# A nanobody against an Oceanicaulis pyrophosphatase

A glutamate projects from a helix on the target, within reach of two positively charged nanobody side chains. The target is the membrane-bound proton-translocating pyrophosphatase of Oceanicaulis, or possibly one domain of it.

Target sequence: MREFGEDETCPRNVDVPSIVVPVESHHYLYGYAFVTPRICLARGVSETRFIERLHFMVDVMVRSAHRHPFHMDDQGVIDREATREVLLSALGEVVDPAQIERLDLLGSDIRPMN

Starting nanobody: EVQLVESGGGLVQPGGSLRLSCTASGMTYRILFMGWYRQAPGNQRELAATINKFGITRYADSVKGRFTISRDKNTVYLQMNSLKPEDTAVYYCHLFPIVGDDLGPNYWGQGTQVTVSS

The predicted pose of the binder on its target:
Amino acid sequence: MREFGEDETCPRNVDVPSIVVPVESHHYLYGYAFVTPRICLARGVSETRFIERLHFMVDVMVRSAHRHPFHMDDQGVIDREATREVLLSALGEVVDPAQIERLDLLGSDIRPMN
Amino acid sequence: EVQLVESGGGLVQPGGSLRLSCTASGMTYRILFMGWYRQAPGNQRELAATINKFGITRYADSVKGRFTISRDKNTVYLQMNSLKPEDTAVYYCHLFPIVGDDLGPNYWGQGTQVTVSS
């Protein structure tokens, strides 16, 4: 019997602690997003060895998001594809990008400056 | 389909230089990473150098200061200076693309042999 989630999710994954990153709208800081990145590991990658670099991964993703803030349109929608690209590109600065199968963004919550 | 065409490998004496190149073609995509991995006999394939979509590079400790990765559009280069016998390996081109709105699979070249020997 095949259950949902086991083959459709990333069974070997690392959840990065929630990070706070800037969100822009029309060239101004709109607010901040709270996101939990989930890294799906490629086959044969040691979770234990990968997690050893977790604090470097958090640091580089936050710093990269300041250089390339998330963008929100007039409808209040964040460009999720571009956001994943920013975070994945940053991860490759501190881990071997071939070790990553996918990056998922879990439970993002946006808080405006007010 | 993506095709990775590698060139530049060969036999060189210690202290010599080689320049590897790899051109990605065959489909419309955006590049997230391009890079070079290497595998010596009996070892696992390891990262030598990678460059992301923003031009940020990362190097293995064993090649820092001697190897330089660069990219021009769909072509990635690896300038290898001060080559040592321990650099002997098959060097594989790597592409991690964005295809449409989704992450594409990792693509690998067939490899080019670099041999550093007297």

Every structure and every verdict on binding here is computed, not measured. Numbering runs sequentially along each chain, without an antibody scheme. Each candidate changes the template, the best nanobody so far, and is compared with it.

## The helix face around the target's Glu85 and Ser89

Q: In CDR1, Leu32 rests on the target's Glu85 and Leu88. In CDR2, Asn52 hydrogen-bonds to the backbone of target Ser89. What happens with asparagine in place of Leu32 and aspartate in place of Asn52?

A: The candidate comes out far behind in the prediction, with no reliable docking. Lost nonpolar contact, added negative charge or both may be responsible.

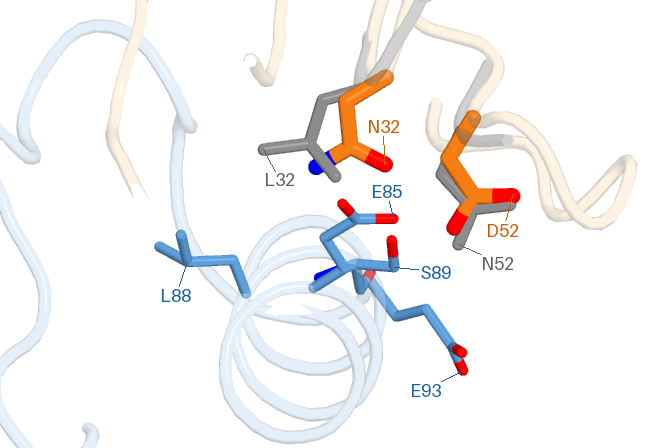
Asn32 and Asp52 overlaid on the template's pose near target Glu85, Leu88 and Ser89, with old side chains gray, new ones orange and target residues blue. These views use one predicted model apiece and draw its polar contacts as dashes; the description keeps to bonds found in a majority of the models.

Q: The binder's Lys53 forms a salt bridge with target Glu85. How does arginine in place of Lys53 fare, alongside serine in place of Leu32?

A: The prediction puts it far behind, and its position is uncertain. Arginine keeps the charge, which casts suspicion on losing leucine's packing, but neither change is isolated.

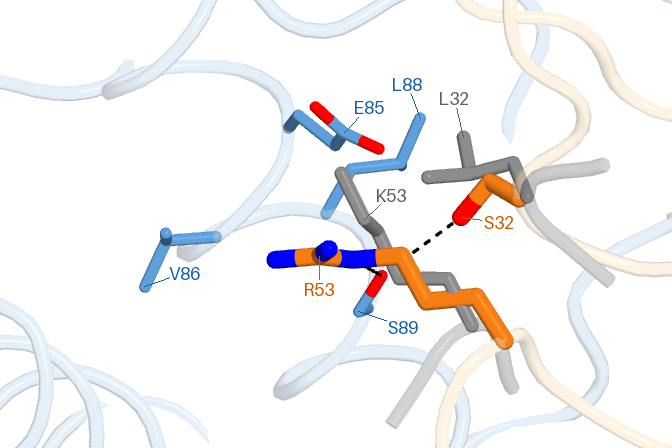
Arg53 and Ser32 near target Glu85, Leu88 and Ser89.

Q: What about tyrosine in place of Asn52 and asparagine in place of Lys53, the partners of target Ser89 and Glu85?

A: This pair also lands far behind, without a dependable pose. A bulky ring may not fit where the small amide sat, though either change could contribute.

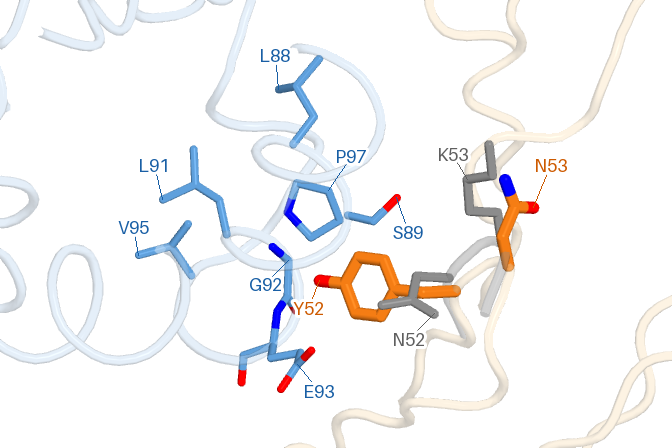
Tyr52 and Asn53 overlaid near target Leu88, Ser89 and Glu93.

Q: The binder's Phe54 lies against target His68, Val86 and Ser89. What follows from leucine in place of both Phe54 and Asn52?

A: The candidate falls far behind in the prediction and has no convincing placement. Leucine offers neither a side-chain hydrogen bond nor a flat ring, and both losses may matter.

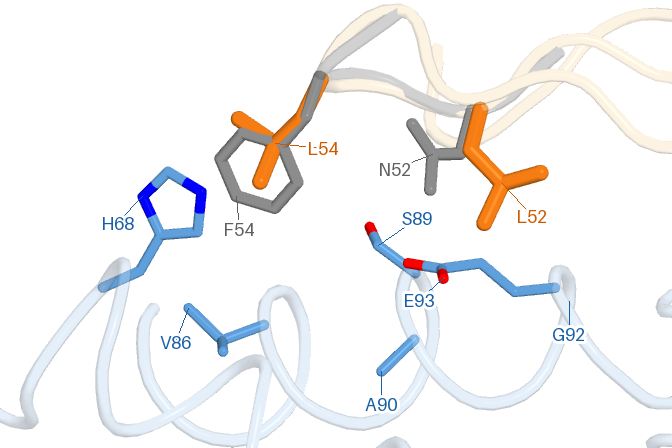
Leu52 and Leu54 overlaid near target His68, Val86 and Ser89.

## CDR2 and the target surface beneath it

Q: The binder's Arg58 hydrogen-bonds to the backbone of target Glu93 and touches Val94 and Val95, but sits near the like charge of target Arg53. How does phenylalanine in place of Arg58 do?

A: It comes out behind, with no trustworthy pose. The backbone hydrogen bond is probably worth more than any relief from repulsion.

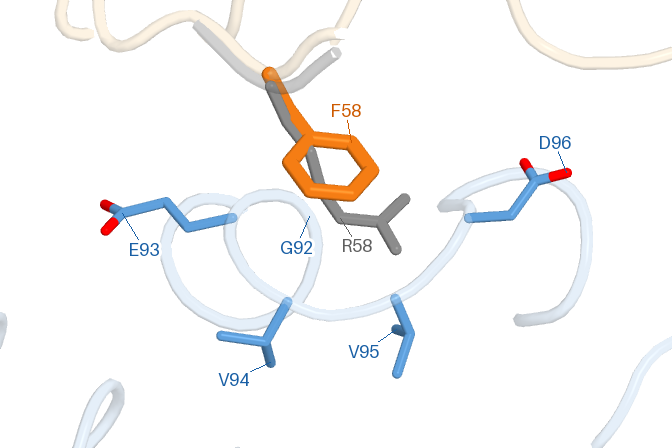
Phe58 beside target Glu93, Val94 and Val95.

Q: What does aspartate in place of Asn52 do alone, at the contact with target Ser89?

A: The prediction places it behind, its docking unresolved. Aspartate has a similar shape but cannot donate a side-chain hydrogen bond, and its charge may suit this acidic helix poorly.

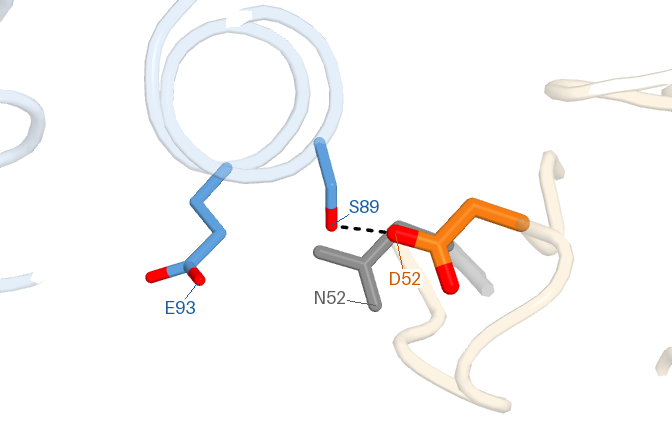
Asp52 near target Ser89 and Glu93.

Q: And leucine in place of Lys53, the salt-bridge partner of target Glu85?

A: This candidate ends up behind and is not placed with confidence. A nonpolar side chain presumably leaves the carboxylate short of a polar partner.

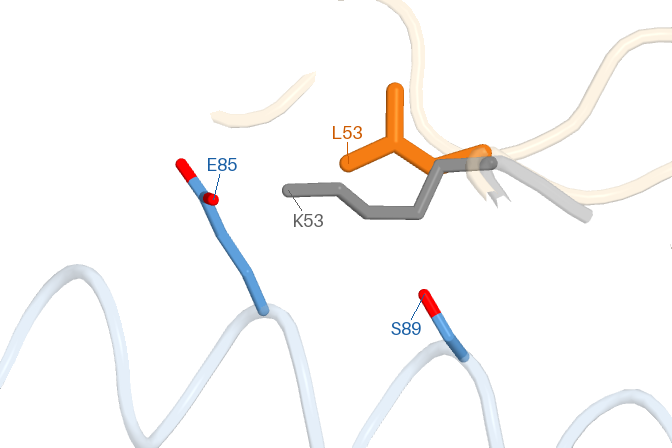
Leu53 near target Glu85 and Ser89.

Q: The binder's Thr50 touches target Pro97. What comes of methionine in place of Thr50?

A: It is behind in the prediction, with no settled pose. The longer side chain may lack room.

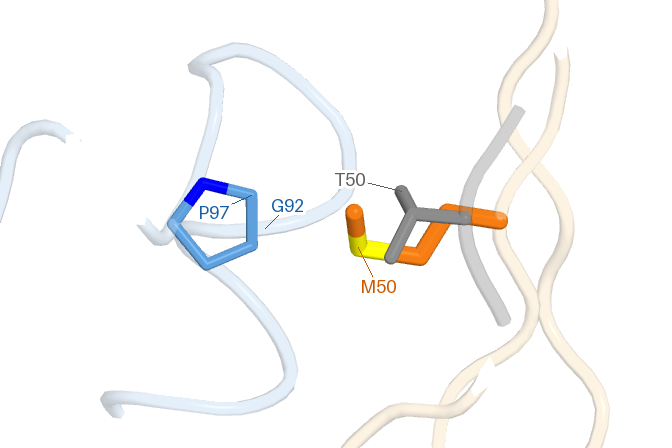
Met50 near target Gly92 and Pro97.

Q: How does valine in place of Phe54 fare against target His68, Val86 and Ser89?

A: Valine comes out behind, and the docking is uncertain. It is probably too short to span the patch that the ring covers.

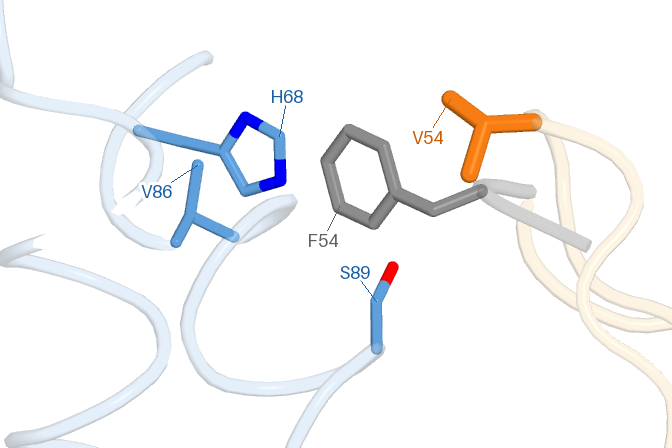
Val54 facing target His68, Val86 and Ser89.

Q: Phe33 in CDR1 covers target Leu88, Ser89, Gly92 and Pro97. What happens with methionine in place of Phe33 and glutamine in place of Thr50, which also touches that proline?

A: The prediction leaves the pair far behind, without a reliable complex. Two flexible chains may fit this surface less snugly, though their effects cannot be separated.

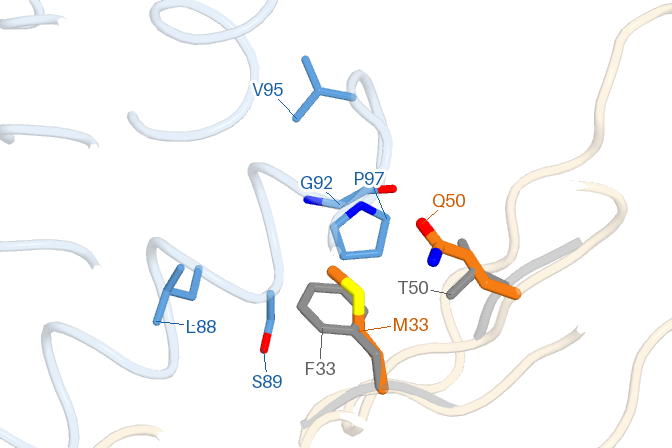
Met33 and Gln50 overlaid near target Leu88, Gly92 and Pro97.

## The charged end of the helix

Q: Asp101 in CDR3 only grazes target Glu81 and Arg84. What is the effect of tyrosine in place of Asp101?

A: The candidate comes out behind, with no dependable pose. Such faint contacts do not explain the result.

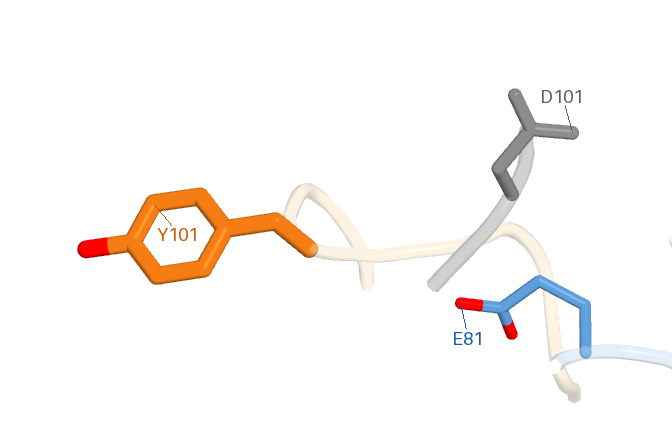
Tyr101 overlaid near target Glu81.

Q: Arg30 in CDR1 forms a salt bridge with target Glu85, while Asn106 in CDR3 brushes target Ala98 and Ile100. What about leucine in place of Arg30 and serine in place of Asn106?

A: This one finishes far behind in the prediction and cannot be confidently positioned. The missing salt bridge is a plausible cause, but the second change may contribute.

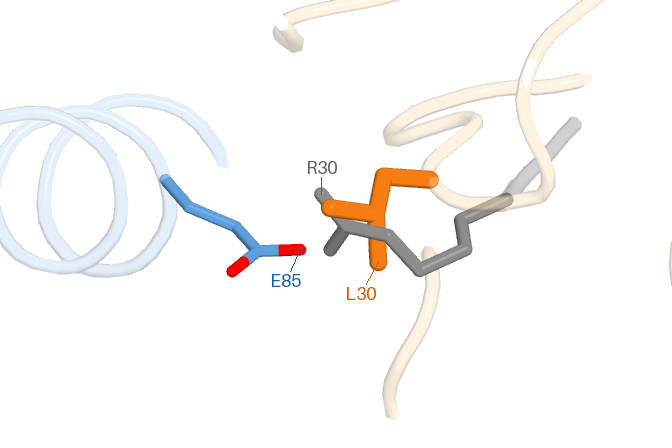
Leu30 near target Glu85.

Q: Lys53 pairs with target Glu85, and Ile98 in CDR3 leans on the same residue. How do serine in place of Lys53 and leucine in place of Ile98 fare?

A: Together they come out far ahead in the prediction, and the candidate becomes the template. Ser53 hydrogen-bonds to target Glu85 and Ser89, and Leu98 contacts both Glu81 and Glu85. Elsewhere, the binder's Pro105 meets target Glu101, while its Leu103 leaves target Leu88 and Arg102.

The lysine salt bridge is therefore dispensable in this setting, perhaps because serine still gives the glutamate a polar partner. Neither change can be credited alone.

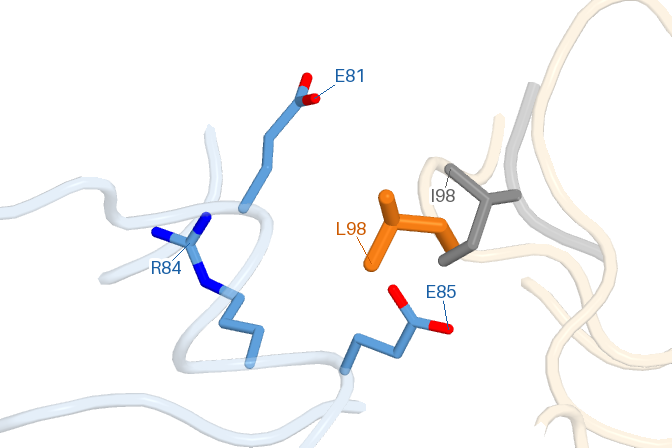
Leu98 beside target Glu81, Arg84 and Glu85.

## Around the target's Pro97 and at the rim

Q: In this template, Arg58 touches target Glu93 and Val95 and hydrogen-bonds to the Val95 backbone. What does phenylalanine in place of Arg58 do here?

A: It drops far behind, with no credible docking. As before, the likely cost is a backbone hydrogen bond that the ring cannot make.

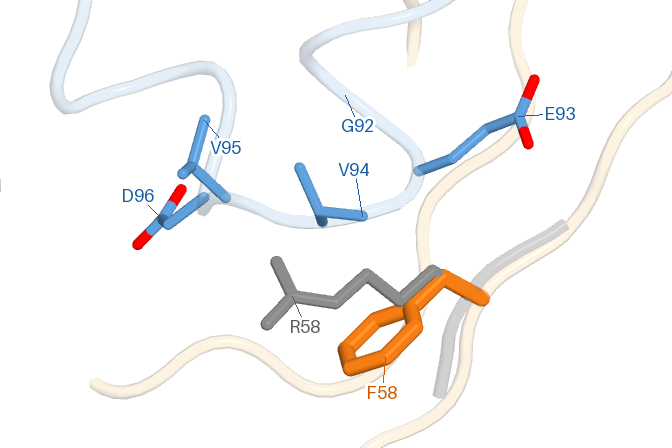
Phe58 overlaid near target Glu93, Val94 and Val95.

Q: Phe33 still covers target Leu88, Ser89, Gly92 and Pro97. What happens with isoleucine in place of Phe33?

A: The prediction puts it far behind and leaves its pose unclear. Being nonpolar seems insufficient here. Glycine has no side chain, so the target's surface probably suits a broad, flat ring.

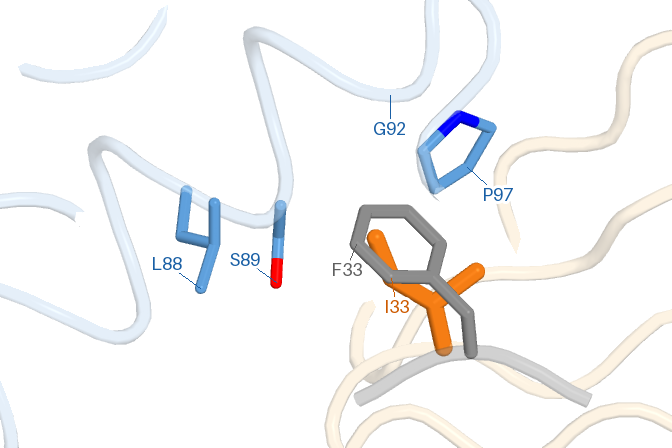
Ile33 facing target Leu88, Ser89, Gly92 and Pro97.

Q: Tyr29 in CDR1 makes only glancing contact with target Met1. How does glycine in place of Tyr29 do?

A: It comes out ahead in the prediction and is carried into the template. Gly29 has no persistent contact with the target, so contacts do not explain the gain. Greater freedom in the loop is one possibility.

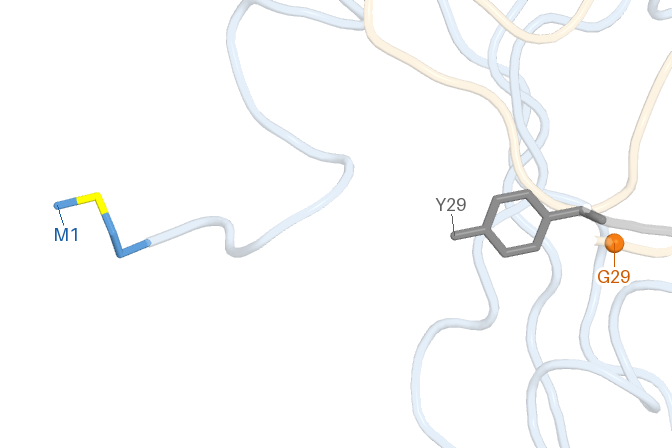
Gly29 and target Met1.

Q: Phe96 in CDR3 rests on target Ile100. What follows from arginine in place of Phe96?

A: This candidate comes out ahead and is kept. Arg96 hydrogen-bonds to the backbone of target Pro97 and Ile100, whose carbonyl oxygens probably suit its guanidinium group. The binder's Arg30 adds a salt bridge to target Glu81, and Ser53 settles against Glu85. Three contacts disappear: Thr50 with target Pro97, Pro105 with target Glu101, and the hydrogen bond from Asn106 to the target's Ile100 backbone.

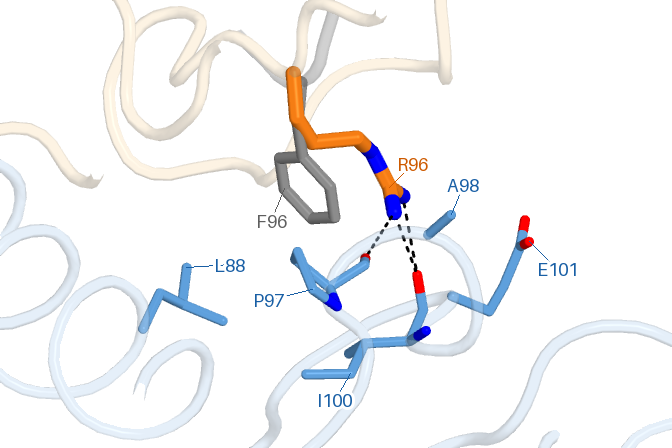
Arg96 near target Pro97, Ala98 and Ile100.

## The whole interface

The best design carries glycine in place of Tyr29, serine in place of Lys53, arginine in place of Phe96 and leucine in place of Ile98. It comes out far ahead of the starting nanobody in the prediction, with a confidently modelled interface.

Final nanobody: EVQLVESGGGLVQPGGSLRLSCTASGMTGRILFMGWYRQAPGNQRELAATINSFGITRYADSVKGRFTISRDKNTVYLQMNSLKPEDTAVYYCHLRPLVGDDLGPNYWGQGTQVTVSS

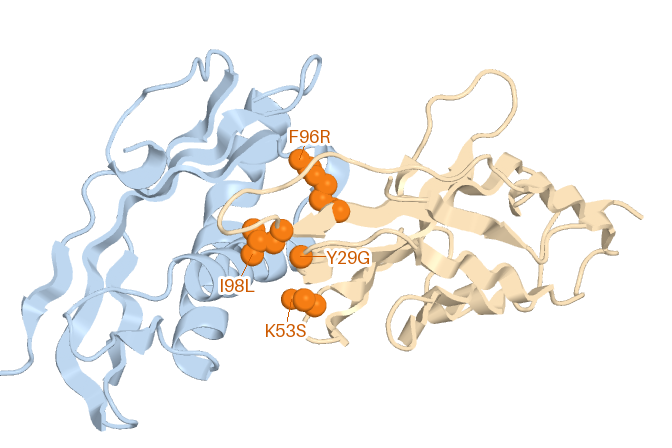
The final complex, with the target pale blue, the binder pale orange and the changed side chains as orange spheres.

Along the target's helix, the predictions favor aromatic rings at binder positions 33 and 54 and a neutral amide at 52, beside target Ser89. Near target Glu81 and Glu85, they favor serine at 53 together with leucine at 98. Arg30 and Leu32 also appear worth keeping there, although each is changed only as part of a pair.

Beyond the helix, the predictions favor arginines at binder positions 58 and 96 that hydrogen-bond to the target's backbone. In the final model, the binder's framework residues Tyr37 and Trp108 also lie on target Ala98, and its Asp101 and Asp102 pair with target Arg80 and Arg2. Position 29 needs no side chain.

The predictions argue against smaller aliphatic replacements for the rings at 33 and 54, negative charge at 52, a nonpolar residue at 53 or 58, and extra bulk at 50 or 101.